The target is the flagellar protein FlgN from a Clostridiaceae bacterium.

Target sequence: MPGDLLAEKLIKALQYEYRTYLEILKIAEKKTDALVKNDAVEVSKITEEEKVMAEQTVKLNQVREQILRSLAEAYDQDYKTLTIEKLKQIVEEPYKNQLGDLQKKMSDLLGKLKTRNGINQKLIENAIRYLDFNIQLLAGPEPAAPTYSKSGTEVSGSSKRSLLDVRY

Starting nanobody, numbered sequentially along the chain: QLQLVESGGGLVQAGGSLRLSCTASGFGVNNGWFRQGPGKEREFVASIFVITDSTYYADSVKGRFTISRDNAKNTLYLQMNSLKSEDTAVYYCAASRWIEPTLFDKVDYWGKGTRVTVSS

The two are predicted to dock like this:
């Protein structure tokens, strides 16, 4: 198969990966709204959407990796060292410019997604802290299991600190 | 949102050929054709995975039908050869954003259909 056809397939795979991550960002933004509202049912629904989209990204990654292996073979390159920067030096226009554009767009999008996921993670962590506070307040003085076998019922299995330490 | 418009249906004699077209504002990752014969359930005919151009066919049409696409025209084709009376149906263009075997699992967008009648 000519290298131009393989470059075109790589561009298509990257374009569909970009579109998929764009949808993931939208879902992550919707998750922020649900977390702020403490809407556990909506958060659960959104988490299932994230799982489905994550499965799609795995499949797209596999397709891209197959195309990269074929490109490496076609250009007599080592697949394990082949990068977008090296491909930009090998392929001709218009594919060189298209790869550069997609590389920039993907980098920007993944940066936004990292920021959004960070926000959502902090909101989830705060929700966990409120849950532990309420458990310790309602359960009273009985200690959590990790503070030796002071033990209690399953209801009193929360952590040793009364107000802020829910992690174990 | 995708809009899918089929064309190319009509009356054709058994053993004849017909080419269906589907024009779209854009395509999903999996694109293909379904058909519904008189009094039957809608059934899968053929699909193409847009990234690798891998194709899949129902057993009843394999070797007689060919799915293809023209990326520049955003057009999906179904070349139907050696037509049989059993191929009489309304043919629907379909698109899915999901990867293989996703067209069997979920179709996101349907066309309005184009009628194919095969006479003996």
């Amino acid at each position: 198969m000519p290298g131009d056809l393989l470059a075109e397939k790589l561009i298509k795979a990257l374009q569909y990966e970009y579109r998929t991550y764009l949808e993931i960002l939208k879902i992550a933004e919707k998750k922020t709204d649900a977390l702020v509202k403490n809407d556990a049912v909506e958060v659960s629904k959104i988490t299932e959407e994230e799982k489905v989209m994550a499965e799609q990204t795995v499949k797209l990654n596999q397709v891209r990796e197959q195309i990269l292996r074929s490109l490496a073979e076609a250009y007599d390159q080592d697949y394990k060292t082949l990068t977008i920067e090296k491909l930009k030096q090998i392929v001709e226009e218009p594919y060189k410019n298209q790869l550069g554009d997609l590389q920039k767009k993907m980098s920007d999008l993944l940066g936004k997604l990292k920021t959004r996921n960070g926000i959502n993670q902090k909101l989830i962590e705060n929700a966990i802290r409120y849950l532990d506070f309420n458990i310790q307040l309602l359960a009273g003085p009985e200690p959590a299991a990790p503070t030796y076998s002071k033990s209690g019922t399953e209801v009193s299995g929360s952590s040793k600190r009364s107000l802020l330490d829910v992690r174990y | 949102q995708l809009q899918l418009v089929e064309s190319g249906g009509g009356l054709v004699q058994a053993g004849g050929s017909l080419r269906l077209s589907c024009t779209a504002s854009g395509f999903g990752v999996n694109n293909g054709w379904f058909r519904q014969g008189p009094g039957k359930e809608r059934e899968f005919v053929a699909s193409i995975f847009v990234i690798t151009d891998s194709t899949y066919y129902a057993d009843s049409v394999k070797g007689r039908f060919t799915i293809s696409r023209d990326n520049a025209k955003n057009t999906l084709y179904l070349q139907m050869n050696s037509l049989k009376s059993e191929d009489t149906a309304v043919y629907y263009c379909a698109a899915s954003r999901w990867i293989e075997p996703t067209l069997f699992d979920k179709v996101d967008y349907w066309g309005k259909g184009t009628r194919v009648t095969v006479s003996s």

All structures and binding effects described here are computed, and none has been measured.

## Round 1: G28S

The binder's G28, which only grazes the target's Y16, becomes serine. This is predicted to weaken binding, so the starting design remains the current lead. The variant has no reliable pose, leaving no contacts to explain the loss.

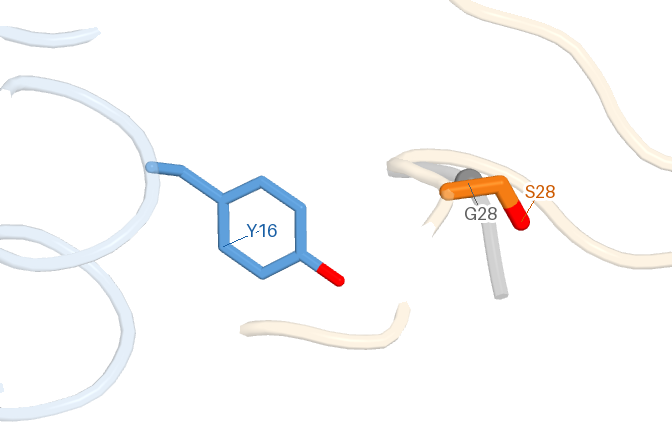
G28S laid onto the earlier pose near target Y16, with the old residue in gray, the new one in orange and the target in blue. Here and below, any dashes link polar atoms that lie close in one sampled model; some don't hold up in repeat predictions, and the text doesn't count them.

## Round 2: E100D

E100D shortens a binder side chain that lies just within reach of the target's K59. Predicted binding weakens, and glutamate stays. The complex cannot be modelled with confidence, but aspartate may hold its negative charge too far from the lysine.

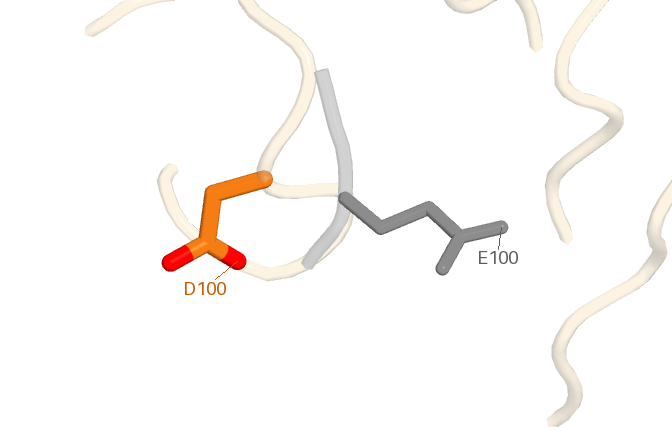
E100D on the binder, with no target residue close enough to be drawn.

## Round 3: V50L

The binder's V50 rests against the target's Y16 and is replaced by leucine. The mutation is predicted to weaken binding and is dropped. No convincing pose emerges. Both residues are hydrophobic, so the trouble probably lies in leucine's extra length or different branching.

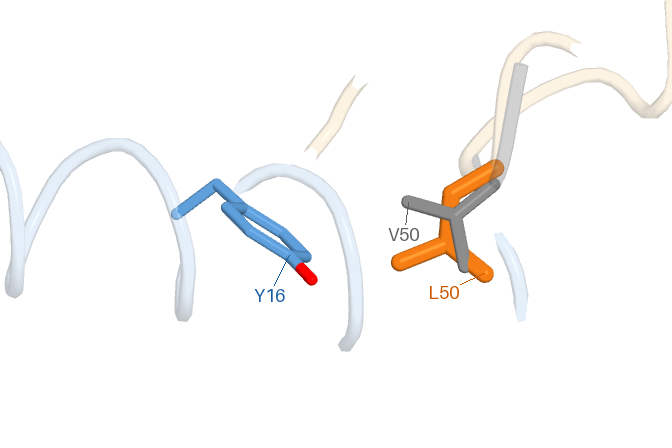
V50L beside the target's Y16.

## Round 4: V50K and I51A

Two binder neighbors change together: V50, which touches the target's Y16, becomes lysine, and I51, which lies against the target's K12, A13 and Y16, becomes alanine. Predicted binding is essentially unchanged, and the current lead is retained.

The nanobody now sits differently, however. Its K50 finds no lasting partner, while A51 contacts the target's I27 and E49 and makes a backbone hydrogen bond to the target's K30. The tie therefore says little about whether the original site tolerates either mutation.

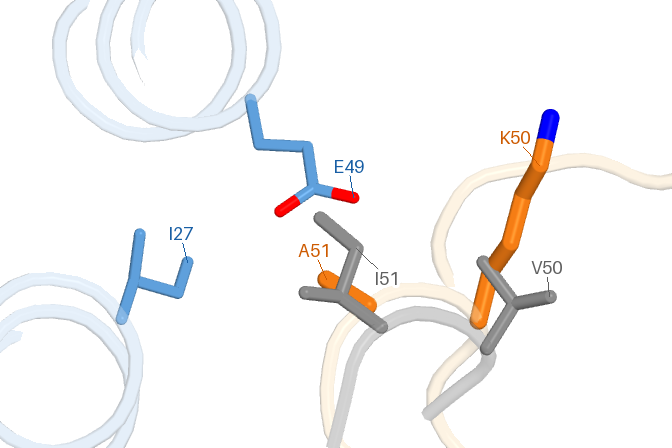
V50K and I51A with target I27 and E49, the old binder laid onto the new pose.

## Round 5: I99V

The binder's I99 makes a backbone hydrogen bond to the target's Q56 and nestles against Q56, K59 and L60. Trimming it to valine is predicted to strengthen binding, and this variant becomes the current lead. V99 keeps the hydrogen bond and the contacts with K59 and L60, but no longer presses on Q56. The smaller branched side chain may simply fit this helical surface more comfortably.

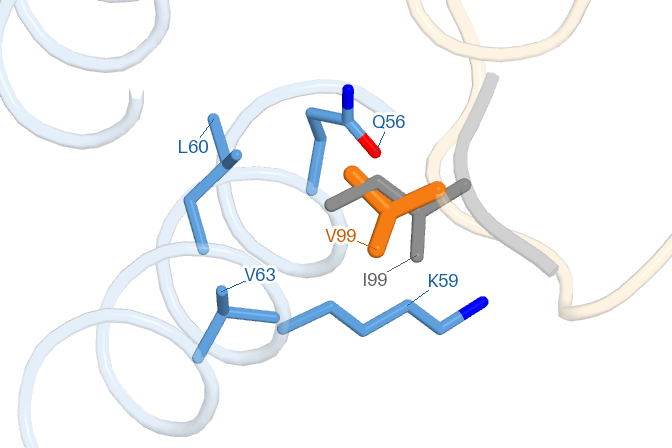
I99V among the target's Q56, K59, L60 and V63.

## Round 6: V29A

V29A removes two methyl groups from a binder residue that leans on the target's Y16. The prediction is weaker binding, so valine is kept. The variant's placement is uncertain, though alanine would plausibly cover less of the tyrosine ring.

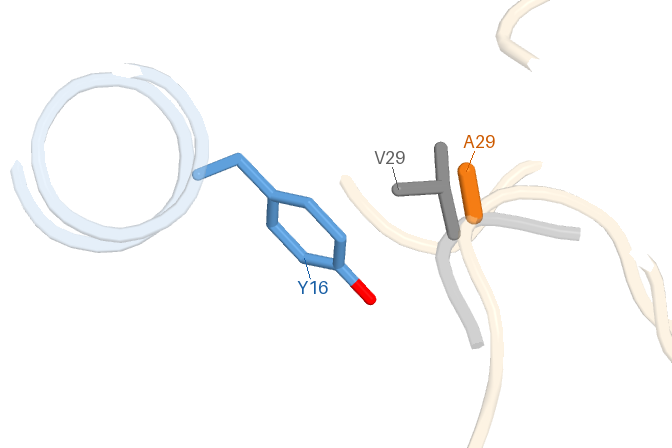
V29A next to the target's Y16.

## Round 7: W98T

The binder's W98 lies across the target's V52, M53 and Q56. Replacing it with threonine is predicted to weaken binding greatly, and the current lead stands. There is no dependable pose to inspect, but a small polar side chain is unlikely to replace the broad surface that an indole offers to valine and methionine.

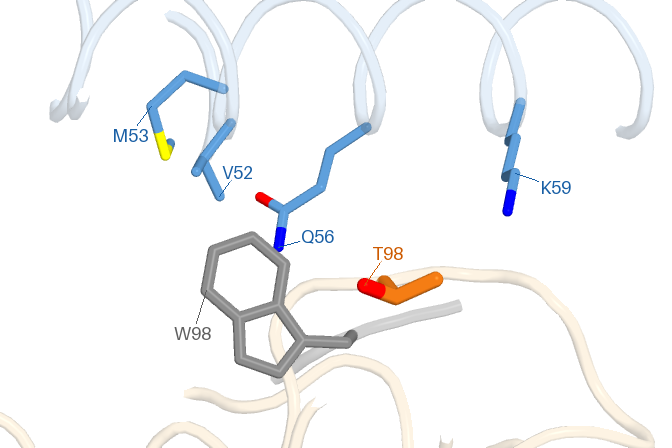
W98T with the target's V52, M53, Q56 and K59.

## Round 8: I51D

In the current lead, I51 touches the target's K12, A13, Y16 and V63. With aspartate in its place, predicted binding weakens sharply, and the mutation is discarded. No clear pose results. Although K12 offers a positive charge nearby, the patch is largely nonpolar, and burying a carboxylate there probably costs more than it returns.

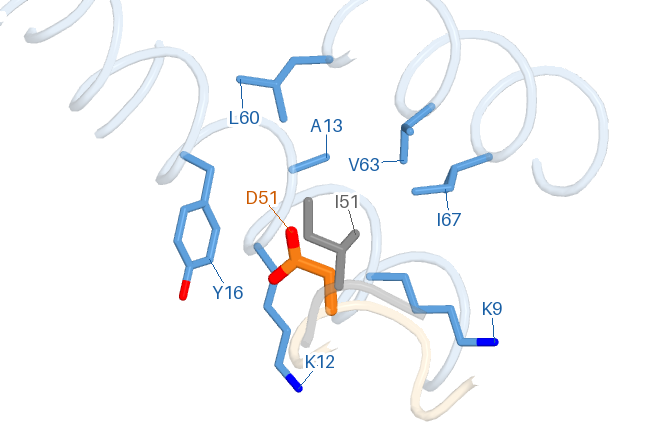
I51D laid onto the earlier pose, with target residues including K12, A13, Y16 and V63.

## Round 9: I51V and T52S

Each of these binder mutations removes one carbon. I51 contacts the target's K12, A13, Y16 and V63, while T52 only brushes the target's K9. Together they are predicted to weaken binding substantially, and neither is kept. The variant cannot be placed reliably. Lost packing at position 51 is a reasonable suspicion, but its effect cannot be separated from that of T52S.

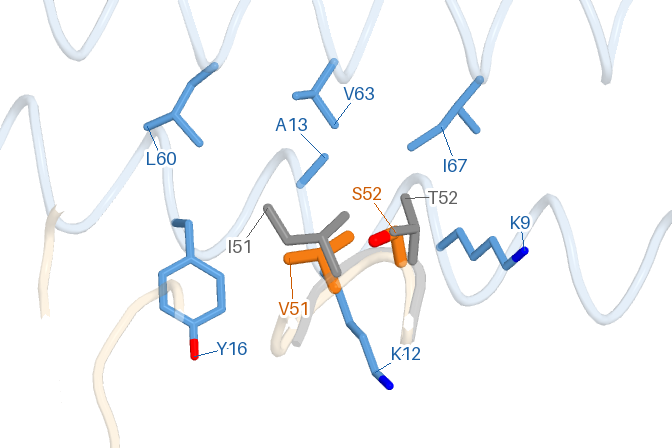
I51V and T52S laid onto the earlier pose, with target residues including K9, K12, A13 and Y16.

## Round 10: G28P

The binder's G28, which in the current lead makes a backbone hydrogen bond to the target's Y16, becomes proline. This is predicted to strengthen binding, and P28 is carried forward alongside V99.

The hydrogen bond survives, and other contacts shift. The binder's F27 now lies against the target's Y16 and R19, and its V50 gains a backbone hydrogen bond to the target's K12. The binder's R69 also no longer sits close to that like-charged lysine. Proline restricts the backbone far more than the serine tried earlier, so it may hold the loop in a shape that suits this helix.

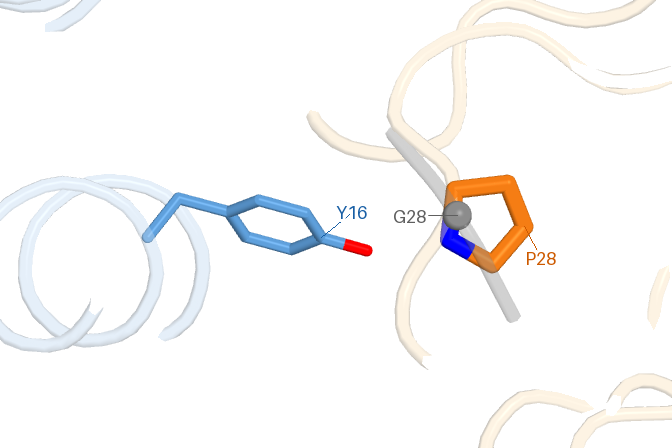
G28P beside the target's Y16.

## Round 11: F27W and F104R

The binder's F27, resting on the target's Y16 and R19, becomes tryptophan, while its F104, which has no consistent target contact, becomes arginine. Predicted binding strengthens, and both mutations enter the current lead.

W27 keeps the same partners, R104 still has none, and the binder's E100 now settles against the target's K59. A larger ring could cover the tyrosine and arginine better, but R104 could act indirectly on the loop carrying E100, so the gain belongs to the pair.

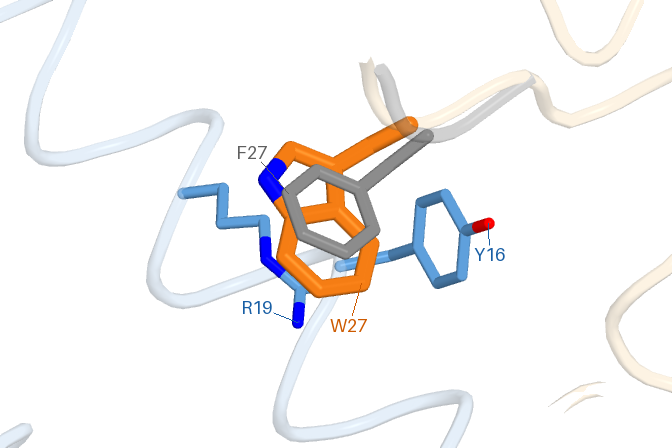
F27W with the target's Y16 and R19.

## Round 12: I51L

The binder's I51 now makes a backbone hydrogen bond to the target's K12 and touches A13 and Y16 on the same helix. Swapping it for its isomer leucine is predicted to weaken binding severely, so isoleucine stays. L51 contacts the target's K12, Y16 and V63, but lacks both the hydrogen bond and the A13 contact. With size and hydrophobicity nearly unchanged, the position of the branch appears to matter.

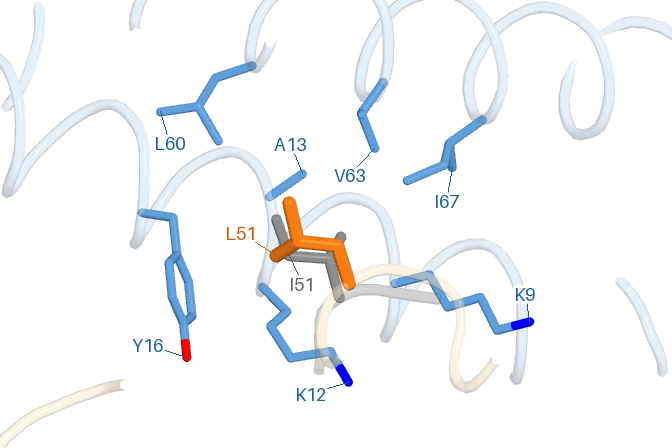
I51L among target residues including K12, A13, Y16 and V63.

## Round 13: V50D

Aspartate replaces the binder's V50, which sits against the target's Y16 and makes a backbone hydrogen bond to its K12. Predicted binding is much weaker, and the mutation is set aside.

Locally, D50 looks well supplied: it keeps both interactions and adds packing and a salt bridge with K12, plus a hydrogen bond to Y16. Elsewhere in the binder, though, D53 loses its salt bridge to K12, I51 loses its backbone hydrogen bond, and W27 comes off Y16. The new carboxylate seems to compete for partners that were already engaged, and probably pays to shed water as well.

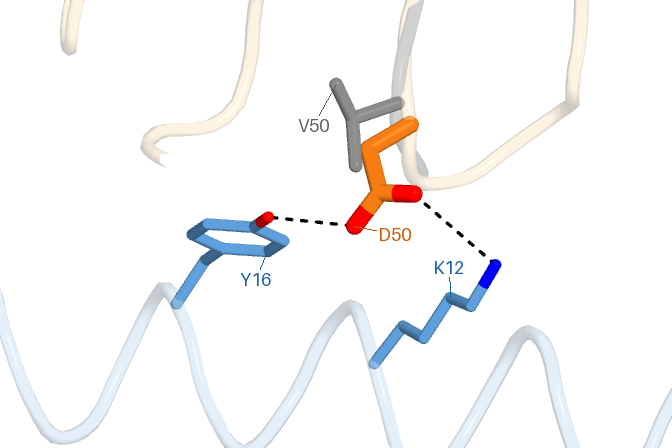
V50D with the target's K12 and Y16.

## Round 14: F49H and D53R

The binder's F49, which contacts the target's V63, becomes histidine, and its D53, salt-bridged to the target's K12, becomes arginine. The pair is predicted to weaken binding greatly and is not kept. No trustworthy pose is available. Histidine is a more polar partner for valine, and arginine would face a like charge, so either or both could be responsible.

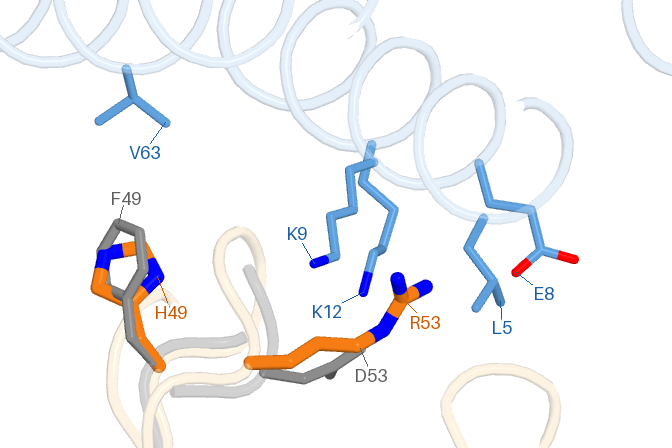
F49H and D53R laid onto the earlier pose, with target L5, E8, K9, K12 and V63.

## Round 15: I51F

Phenylalanine replaces the binder's I51, which touches the target's A13 and Y16 and makes a backbone hydrogen bond to its K12. Modelled binding weakens steeply, leaving the current lead in place.

F51 reaches widely, to the target's K12, A13, Y16, L60 and V63. The binder also gains contacts from W27 to target Q15, and from V50 and N71 to K12. Yet K12 loses its hydrogen bonds with binder positions 50 and 51 and its salt bridge with D53. The bulky ring probably displaces the loop, and the added packing does not appear to compensate.

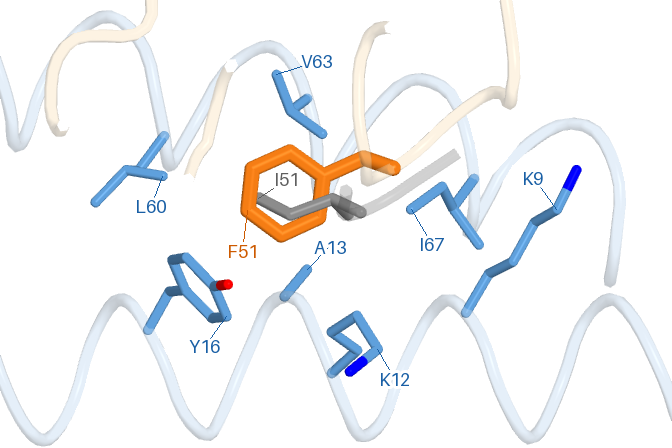
I51F among target residues including K12, A13, Y16, L60 and V63.

## Round 16: W27M and V50W

The binder's W27, lying on the target's Y16 and R19, becomes methionine. Its V50, which also touches Y16 and makes a backbone hydrogen bond to the target's K12, becomes tryptophan. Far weaker binding is predicted, and both mutations are dropped. The pose is too uncertain to assign a cause, though losing a flat ring at 27 and crowding position 50 are both plausible.

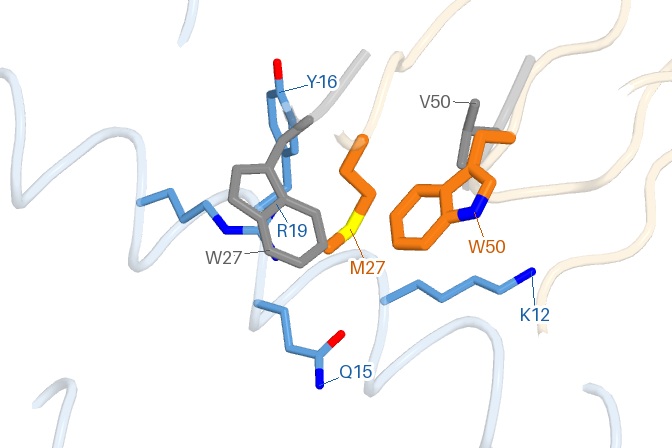
W27M and V50W with the target's K12, Q15, Y16 and R19.

## Round 17: V29I

V29I adds one carbon to a binder side chain in contact with the target's Y16. It is predicted to weaken binding, and valine remains. I29 still touches Y16, but the binder's W27 exchanges its packing against target Y16 and R19 for a backbone hydrogen bond to Y16. The binder's I51 now touches the target's K12 without hydrogen bonding to it, and its R69 again approaches that positive charge. Since alanine also loses ground, this position seems sized for valine.

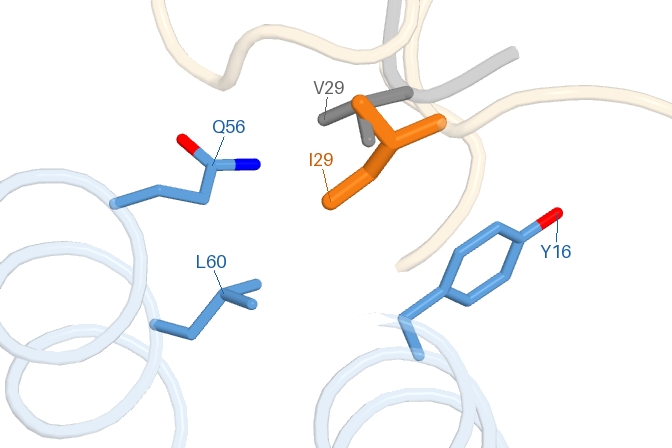
V29I with the target's Y16, Q56 and L60.

## What the predictions favor

The best design carries F27W, G28P, I99V and F104R. It is predicted to bind far more strongly than the start, and its interface is modelled with confidence.

Final sequence: QLQLVESGGGLVQAGGSLRLSCTASGWPVNNGWFRQGPGKEREFVASIFVITDSTYYADSVKGRFTISRDNAKNTLYLQMNSLKSEDTAVYYCAASRWVEPTLRDKVDYWGKGTRVTVSS

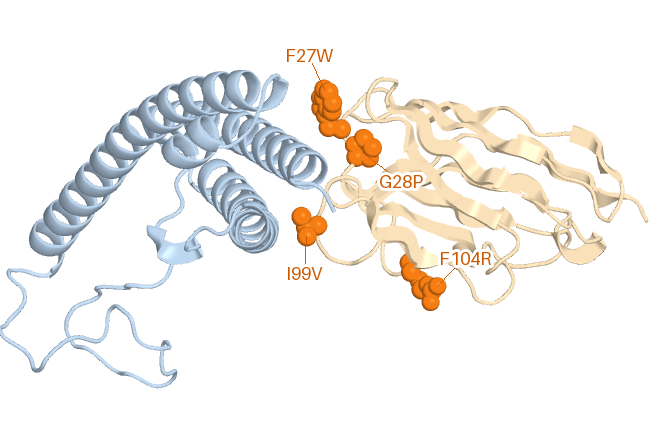
The whole final complex, with the target in pale blue, the binder in pale orange and side chains that differ from the start as orange spheres.

The predictions favor a binder that surrounds the target's Y16 with closely fitted nonpolar residues. That means an aromatic ring at binder position 27, also covering the target's R19, then proline at 28, valines at 29 and 50, and isoleucine at 51. Beside this cluster, the target's K12 is best held by backbone hydrogen bonds from binder positions 50 and 51 and a salt bridge from D53.

Along the target's helix from V52 to V63, the favored binder offers a broad tryptophan at 98, a compact valine at 99 and phenylalanine at 49, with backbone hydrogen bonds from 97 and 99 to the target's Q56. Complementary charges complete the modelled interface: binder E100 pairs with target K59, and binder R97, never varied here, pairs with target E23.

The predictions argue against shrinking the binder's W98 or E100, resizing V29, putting aspartate at 50 or 51, or giving those two positions bulkier or differently branched side chains. They also disfavor extra local contacts that come at the expense of the polar network around the target's K12.